# Substitutions in a minibinder against a Pyricularia Cyanovirin-N domain protein

The target is a Cyanovirin-N domain-containing protein from Pyricularia.

Target sequence: MKLLHLTLTTAASLSATVQACAHFWGYITHSPIMGDTMDAGSEMVDDGRVVCSNSWSLRLEGDRFIYGCLPGYSLSVAKNGRDARYHAHGDDYTFGLGARSEKYCCIGACDDKGVKISCTDYSWDHWEFC

Starting binder: MKKRIKVEIKKVGGYLIVRTEKKNYFFSLSNPNLLEQLEELLEFYEERGDYEQAELIRQIIEALR

Here is the predicted structure of the unmutated complex.
């Protein structure tokens, strides 16, 4: 018998969960007209897994945005972009967020015919526990 | 032809929360000029033919009433 054609599932998929790093990114805009705004797609990826996402839930309570998270996790961001507070199964973490910058926001087109107003934003691309 | 934008709008904790595919907006309900400001924005977008933004603003105004 020349053929044993059992295709073993290749283990070429590396174990994606060996990382100890947490990765959290986001973008907040404070506009005098459009209010406080956070871009969609802000996530906490802990050890290669999405554990919090603003697409699951996002609330504003007091001065903090509160994310939807998996059980055992919690995540909030100060609405002025100063810090994040993160709870991961038994531990609490606080870390500073990224650069504040002054920008313009557009009413209408963002070309020479629109109305530009002063806005403030915070953007971050944060790595922790690396 | 105007199409409704997929948006979730609710009032929670003193805010009007507006969630679109791209952004989450939080308008303070304590702003006494909010409706007037939104009506000015609607007129601005309509005059410039930005009908997607105009529709978003129109849906927000509708929710405040």
């Amino acid at each position: 018998m020349k053929l044993l054609h059992l295709t073993l599932t290749t283990a070429a998929s590396l174990s994606a969960t060996v990382q100890a790093c947490a990765h959290f990114w986001g973008y907040i805009t404070h506009s005098p007209i459009m209010g406080d705004t956070m871009d969609a797609g802000s996530e906490m990826v802990d050890d290669g897994r999405v554990v919090c996402s603003n697409s699951w839930s996002l609330r504003l309570e007091g001065d903090r945005f509160i994310y939807g998270c998996l059980p055992g996790y919690s995540l909030s961001v100060a609405k002025n972009g100063r810090d994040a507070r993160y709870h991961a199964h038994g531990d609490d973490y606080t870390f500073g967020l990224g650069a504040r910058s002054e920008k313009y926001c557009c009413i209408g087109a963002c070309d020479d015919k629109g109305v530009k107003i002063s806005c403030t934003d915070y953007s971050w691309d944060h790595w922790e526990f690396c | 032809m105007k199409k409704r934008i997929k948006v979730e709008i609710k009032k929670v904790g003193g805010y009007l929360i507006v969630r679109t595919e791209k952004k989450n907006y939080f308008f303070s309900l304590s702003n006494p000029n909010l409706l007037e400001q939104l009506e000015e924005l609607l007129e601005f977008y309509e005059e410039r033919g930005d009908y997607e933004q105009a529709e978003l603003i129109r849906q927000i105004i509708e929710a405040l009433r």

Every structure and outcome here is predicted, and none comes from a binding measurement.

## Contacts with the target's loops

Is the binder mutant R19->K a predicted upgrade or downgrade? Neither; it is a sideways move. From the binder's second strand, R19 hydrogen-bonds to the backbone of target N54 and S55. Lysine keeps only the N54 bond, which appears sufficient. Elsewhere, binder Y45 replaces L41 against target I107. The starting design remains the current lead.

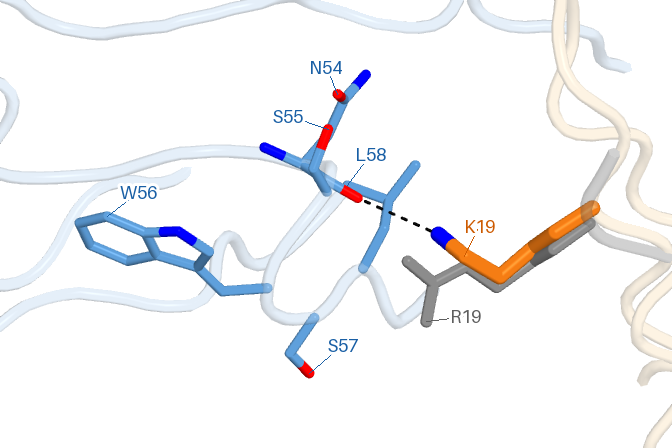
R19->K near target N54, S55 and L58, with the old side chain gray, the new one orange and target residues blue. Throughout, dashed lines are the polar contacts of just the one model drawn; the text counts only contacts that most of the models share.

If we make F44->Y, do we lose predicted affinity? No, it is kept. F44, on the binder's first helix, rests against target I107 and G108. Tyrosine still meets I107 and hydrogen-bonds to the G108 backbone, perhaps gaining no more than it costs to take its hydroxyl out of water. F44 stays.

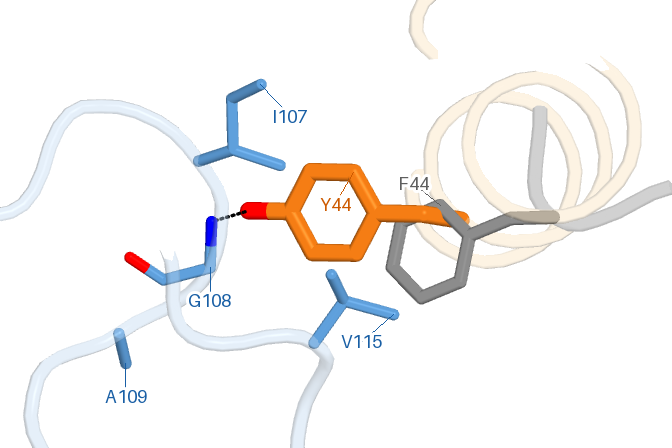
F44->Y beside target I107, G108 and V115.

## The paired strand

How does F26->Y affect the computed favourability of binding? It drops sharply. F26 lies on the binder's third strand, which pairs with a target strand. Its backbone bonds to target D36, while its ring contacts D36, L58, R59, L60 and F65. The mutant cannot be placed reliably, so its contacts are unknown, but this largely hydrophobic pocket may have no room for a hydroxyl.

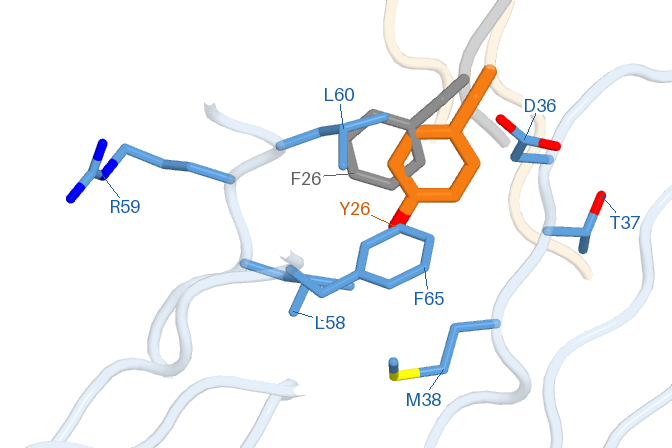
F26->Y, overlaid on the earlier pose, among target D36, L58, R59, L60 and F65.

Is K23->I an upgrade or a downgrade in the prediction? A large downgrade. On the same binder strand, K23 lies against target T37 and forms a salt bridge with D39. Isoleucine generally suits strands but has no charge to offer D39, a plausible reason why no dependable binding arrangement emerges.

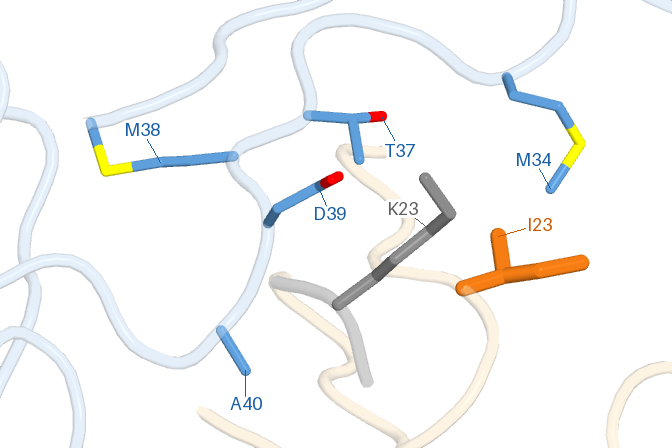
K23->I, overlaid on the earlier pose, near target T37 and D39.

Does K23->Y cost us predicted affinity? Yes, a great deal, and again the binder's position is uncertain. Tyrosine can donate a hydrogen bond, but it cannot reproduce lysine's charge pairing with target D39. The current lead keeps both K23 and F26.

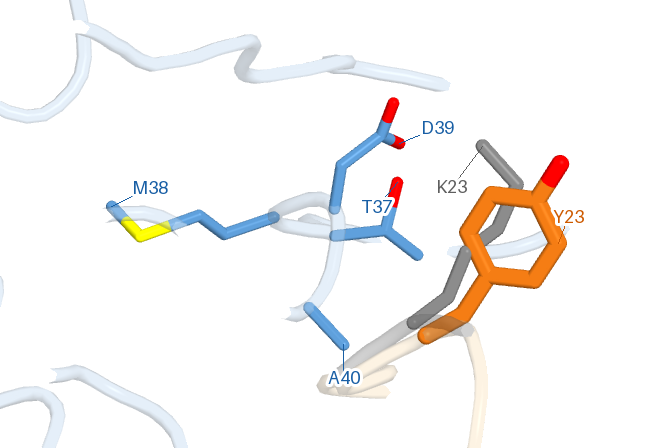
K23->Y beside target T37, M38 and D39.

## The helix, the sheet and a binder loop

What does R48->E do to the modelled favourability of binding? It leaves it about the same. R48, on the first helix, has no consistent target partner, and glutamate only grazes target G108 and K113. Binder K23 also loses its contact with target T37. The charge at position 48 seems to matter little in this design, and R48 stays.

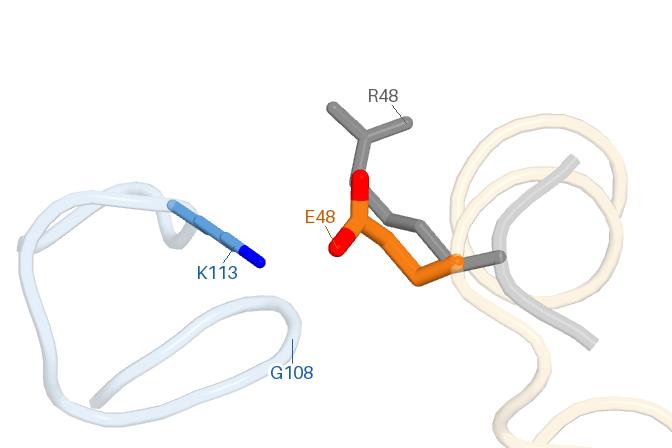
R48->E near target G108 and K113.

For predicted binding, is N24->I an upgrade or a downgrade? An upgrade. On the third strand, N24 pairs backbone to backbone with target M38, makes a further hydrogen bond to that backbone and touches L58. Isoleucine gives up the extra bond, keeps the pairing and lies against both target N54 and L58. Binder R19 loses its bond to target S55.

A branched, nonpolar side chain probably covers L58 better and supports the strand's shape, outweighing the lost bonds. This mutant becomes the current lead.

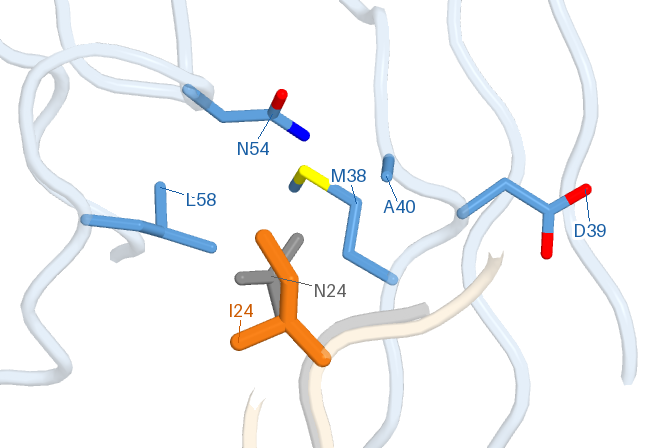
N24->I among target M38, N54 and L58.

If we add K22->Q, does predicted affinity fall? No, it holds. K22 sits in the loop before the binder's third strand and bonds to target A40 through the backbones alone. Glutamine preserves that bond, which needs no particular side chain. The current lead is unchanged.

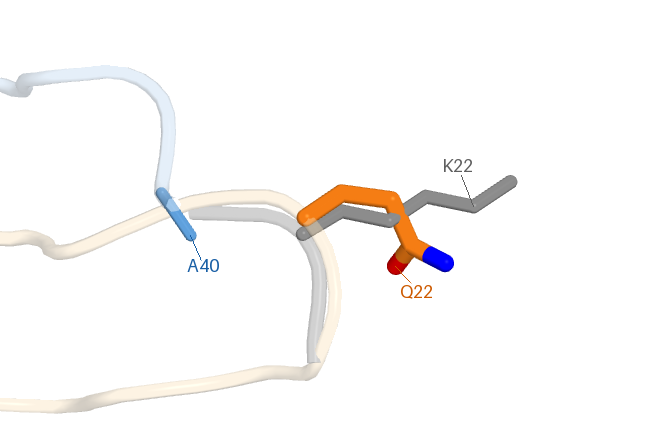
K22->Q next to target A40.

How does the computed favourability of binding respond to R19->L? It goes down. In the current lead, R19 still hydrogen-bonds to the backbone of target N54. Leucine's side chain cannot do so and finds no lasting contact of its own, so the loss apparently goes uncompensated. R19 stays.

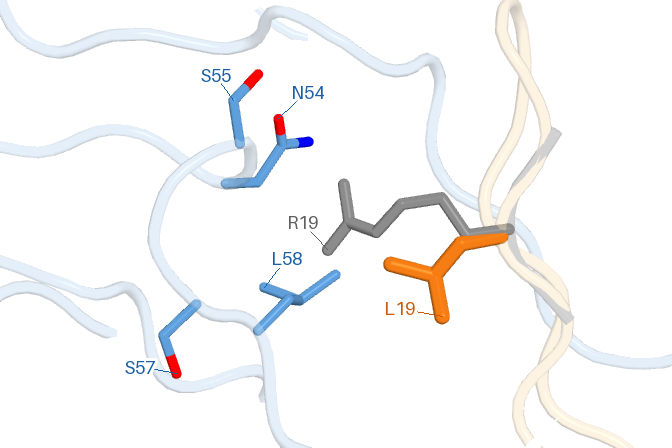
R19->L near target N54, S55 and L58.

Is K22->Y a predicted step up or down? Neither. The backbone bond to target A40 survives the swap to a bulky ring, although binder K23 loses touch with target T37. Like glutamine, tyrosine suggests that this side chain contributes little, and K22 is retained.

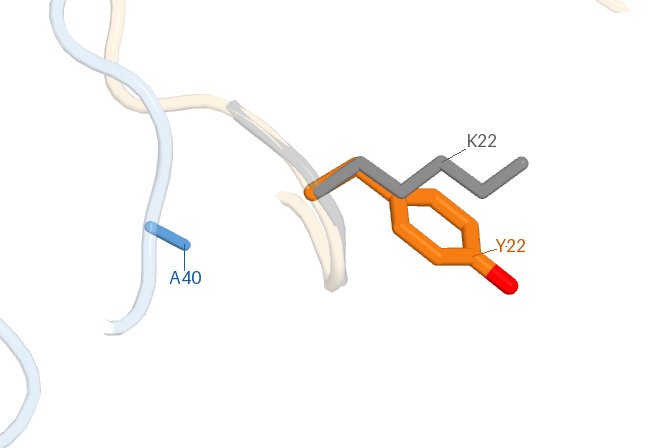
K22->Y next to target A40.

Do we give up predicted affinity with F26->R? Yes, heavily, and the model finds no convincing placement for the binder. Arginine would put a positive charge where the ring meets target L58, L60 and F65, close to the positive R59. As with tyrosine, a polar group seems unwelcome here, so F26 stays.

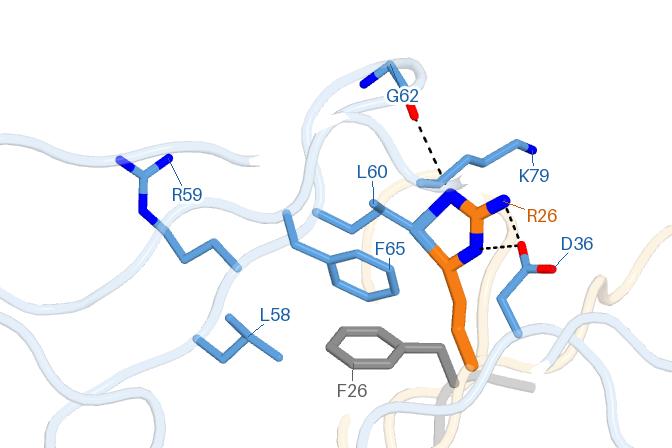
F26->R among target D36, L58, R59, L60 and F65.

## The helix beside target I107

How is the modelled favourability of binding affected by F44->L? It goes up. In the current lead, F44 contacts target I107 and V115. Leucine keeps only I107, which binder R48 now reaches too. Meanwhile, binder K23 loses its contact with target T37, and the F26 ring no longer rests on target D36.

These contacts do not fully explain the gain, though the smaller side chain may let the helix settle more comfortably against I107. The current lead now carries N24->I/F44->L.

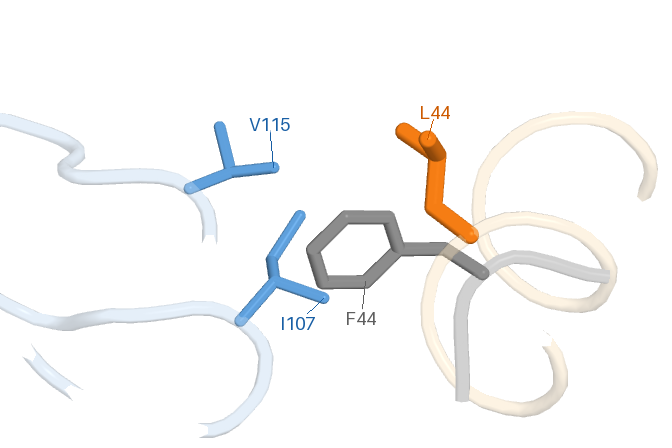
F44->L beside target I107 and V115.

Is L44->V predicted to be an upgrade or a downgrade? A downgrade. Where leucine sits firmly against target I107, valine only brushes I107 and G108, and binder R48 loses I107 as well. Contacts gained by binder K23 with target T37 and by binder Y45 with target G108 do not make up for this. Valine is probably too short, and it also suits helices less well. L44 stays.

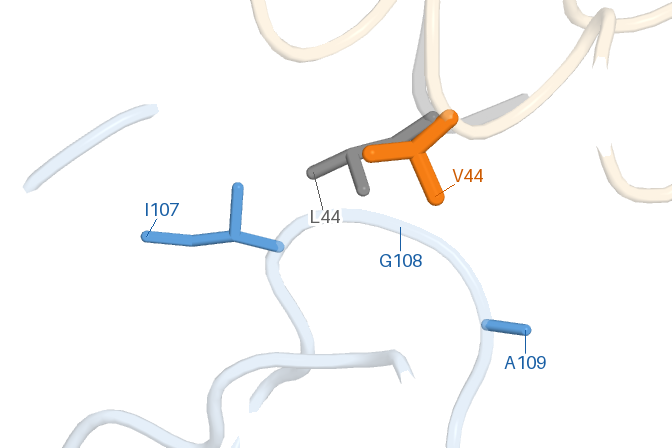
L44->V near target I107 and G108, with the old binder overlaid on the new pose.

## The binder's sheet

If we make K23->T, do we lose predicted affinity? Yes, it falls steeply. Threonine touches target T37, but the salt bridge to D39 is gone. Binder L41 gains a contact with target I107, and binder R48 bonds to the backbone of target K113, yet neither rescues the mutant. The missing charge pair is the likely cause, and K23 stays.

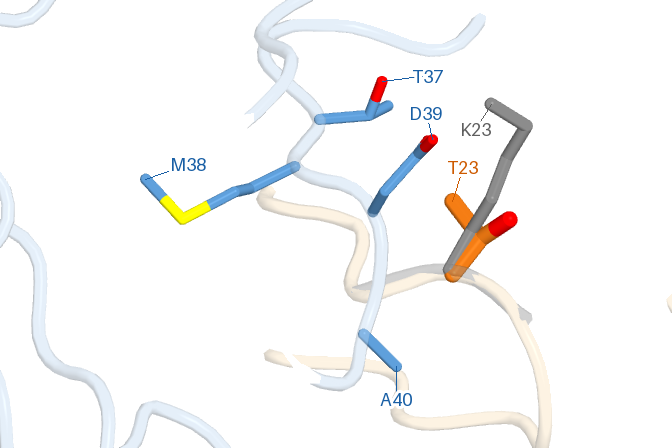
K23->T beside target T37 and D39.

What happens to the computed favourability of binding with F26->L? It decreases. Leucine keeps the backbone bond to target D36 and the contacts with L60 and F65, but loses L58 and R59. It does less damage than tyrosine or arginine, probably because it stays nonpolar while filling less of the pocket. F26 is retained.

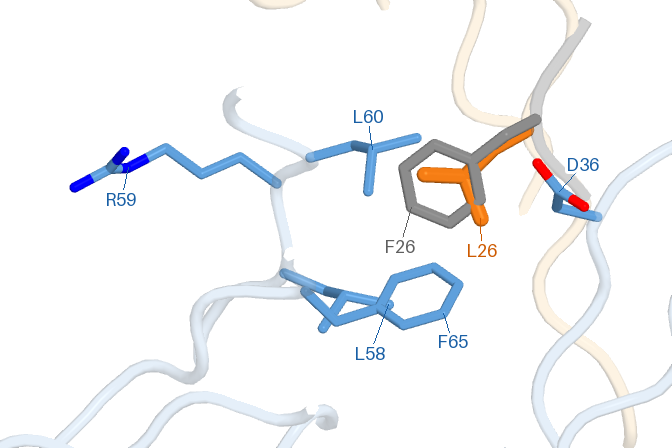
F26->L among target D36, L58, R59, L60 and F65.

Does R19->F count as a predicted upgrade or downgrade? It is a sideways move. The hydrogen bond to target N54 disappears, but the ring reaches target L58, which leucine at this position does not consistently do. The new hydrophobic contact seems to offset the lost bond. The current lead keeps R19.

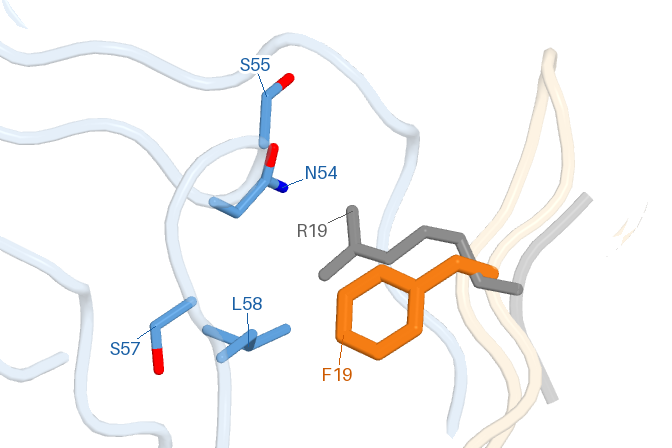
R19->F near target N54, S55 and L58.

Does predicted affinity suffer with K23->H? Yes, though less than with isoleucine, tyrosine or threonine. Histidine lies against target T37 and D39 without forming a salt bridge, while binder R48 trades target I107 for a bond to the K113 backbone. Being mostly uncharged at neutral pH, histidine is probably only a partial stand-in for lysine. K23 stays.

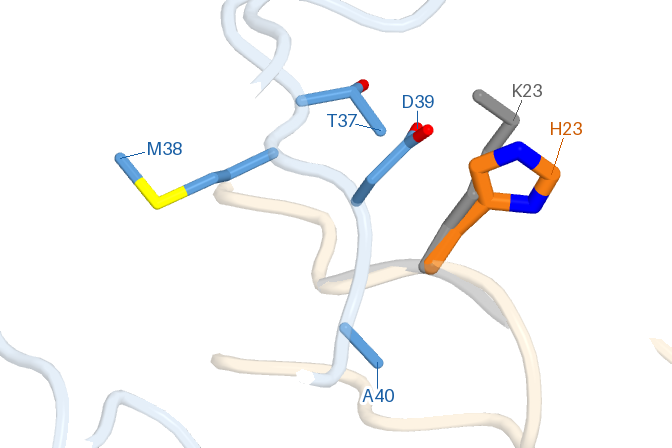
K23->H beside target T37 and D39.

## The whole interface

The best design is N24->I/F44->L. It is predicted to bind far better than the starting binder, with a confidently modelled interface.

Final binder: MKKRIKVEIKKVGGYLIVRTEKKIYFFSLSNPNLLEQLEELLELYEERGDYEQAELIRQIIEALR

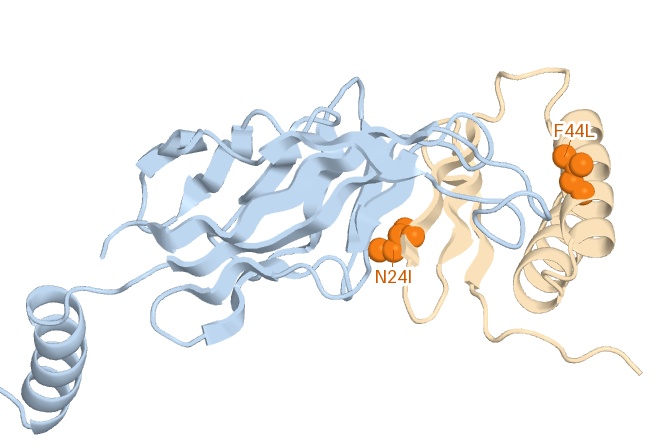
The final complex, with the target pale blue, the binder pale orange and the substituted side chains, I24 and L44, as orange spheres.

The predictions favor a binder whose positions 22, 24 and 26 pair through the backbone with target A40, M38 and D36. Position 23 does best with lysine, bridging to target D39, and position 26 with phenylalanine, against target L58, R59, L60 and F65. Between them, hydrophobic isoleucine at 24 beats asparagine.

On the helix, the predictions favor leucine at 44 beside target I107, over both the larger phenylalanine and the shorter valine. Binder Y25, F27 and I57 cover target M34, binder L41 meets target I33, and binder Y15 meets target L60, though none of these positions is varied.

Binder position 22 tolerates quite different side chains, and 19 accepts either a hydrogen-bond donor for target N54 or a ring that reaches target L58. The predictions argue against leucine at 19, valine at 44, removing the positive charge at 23, and putting a polar or smaller side chain at 26.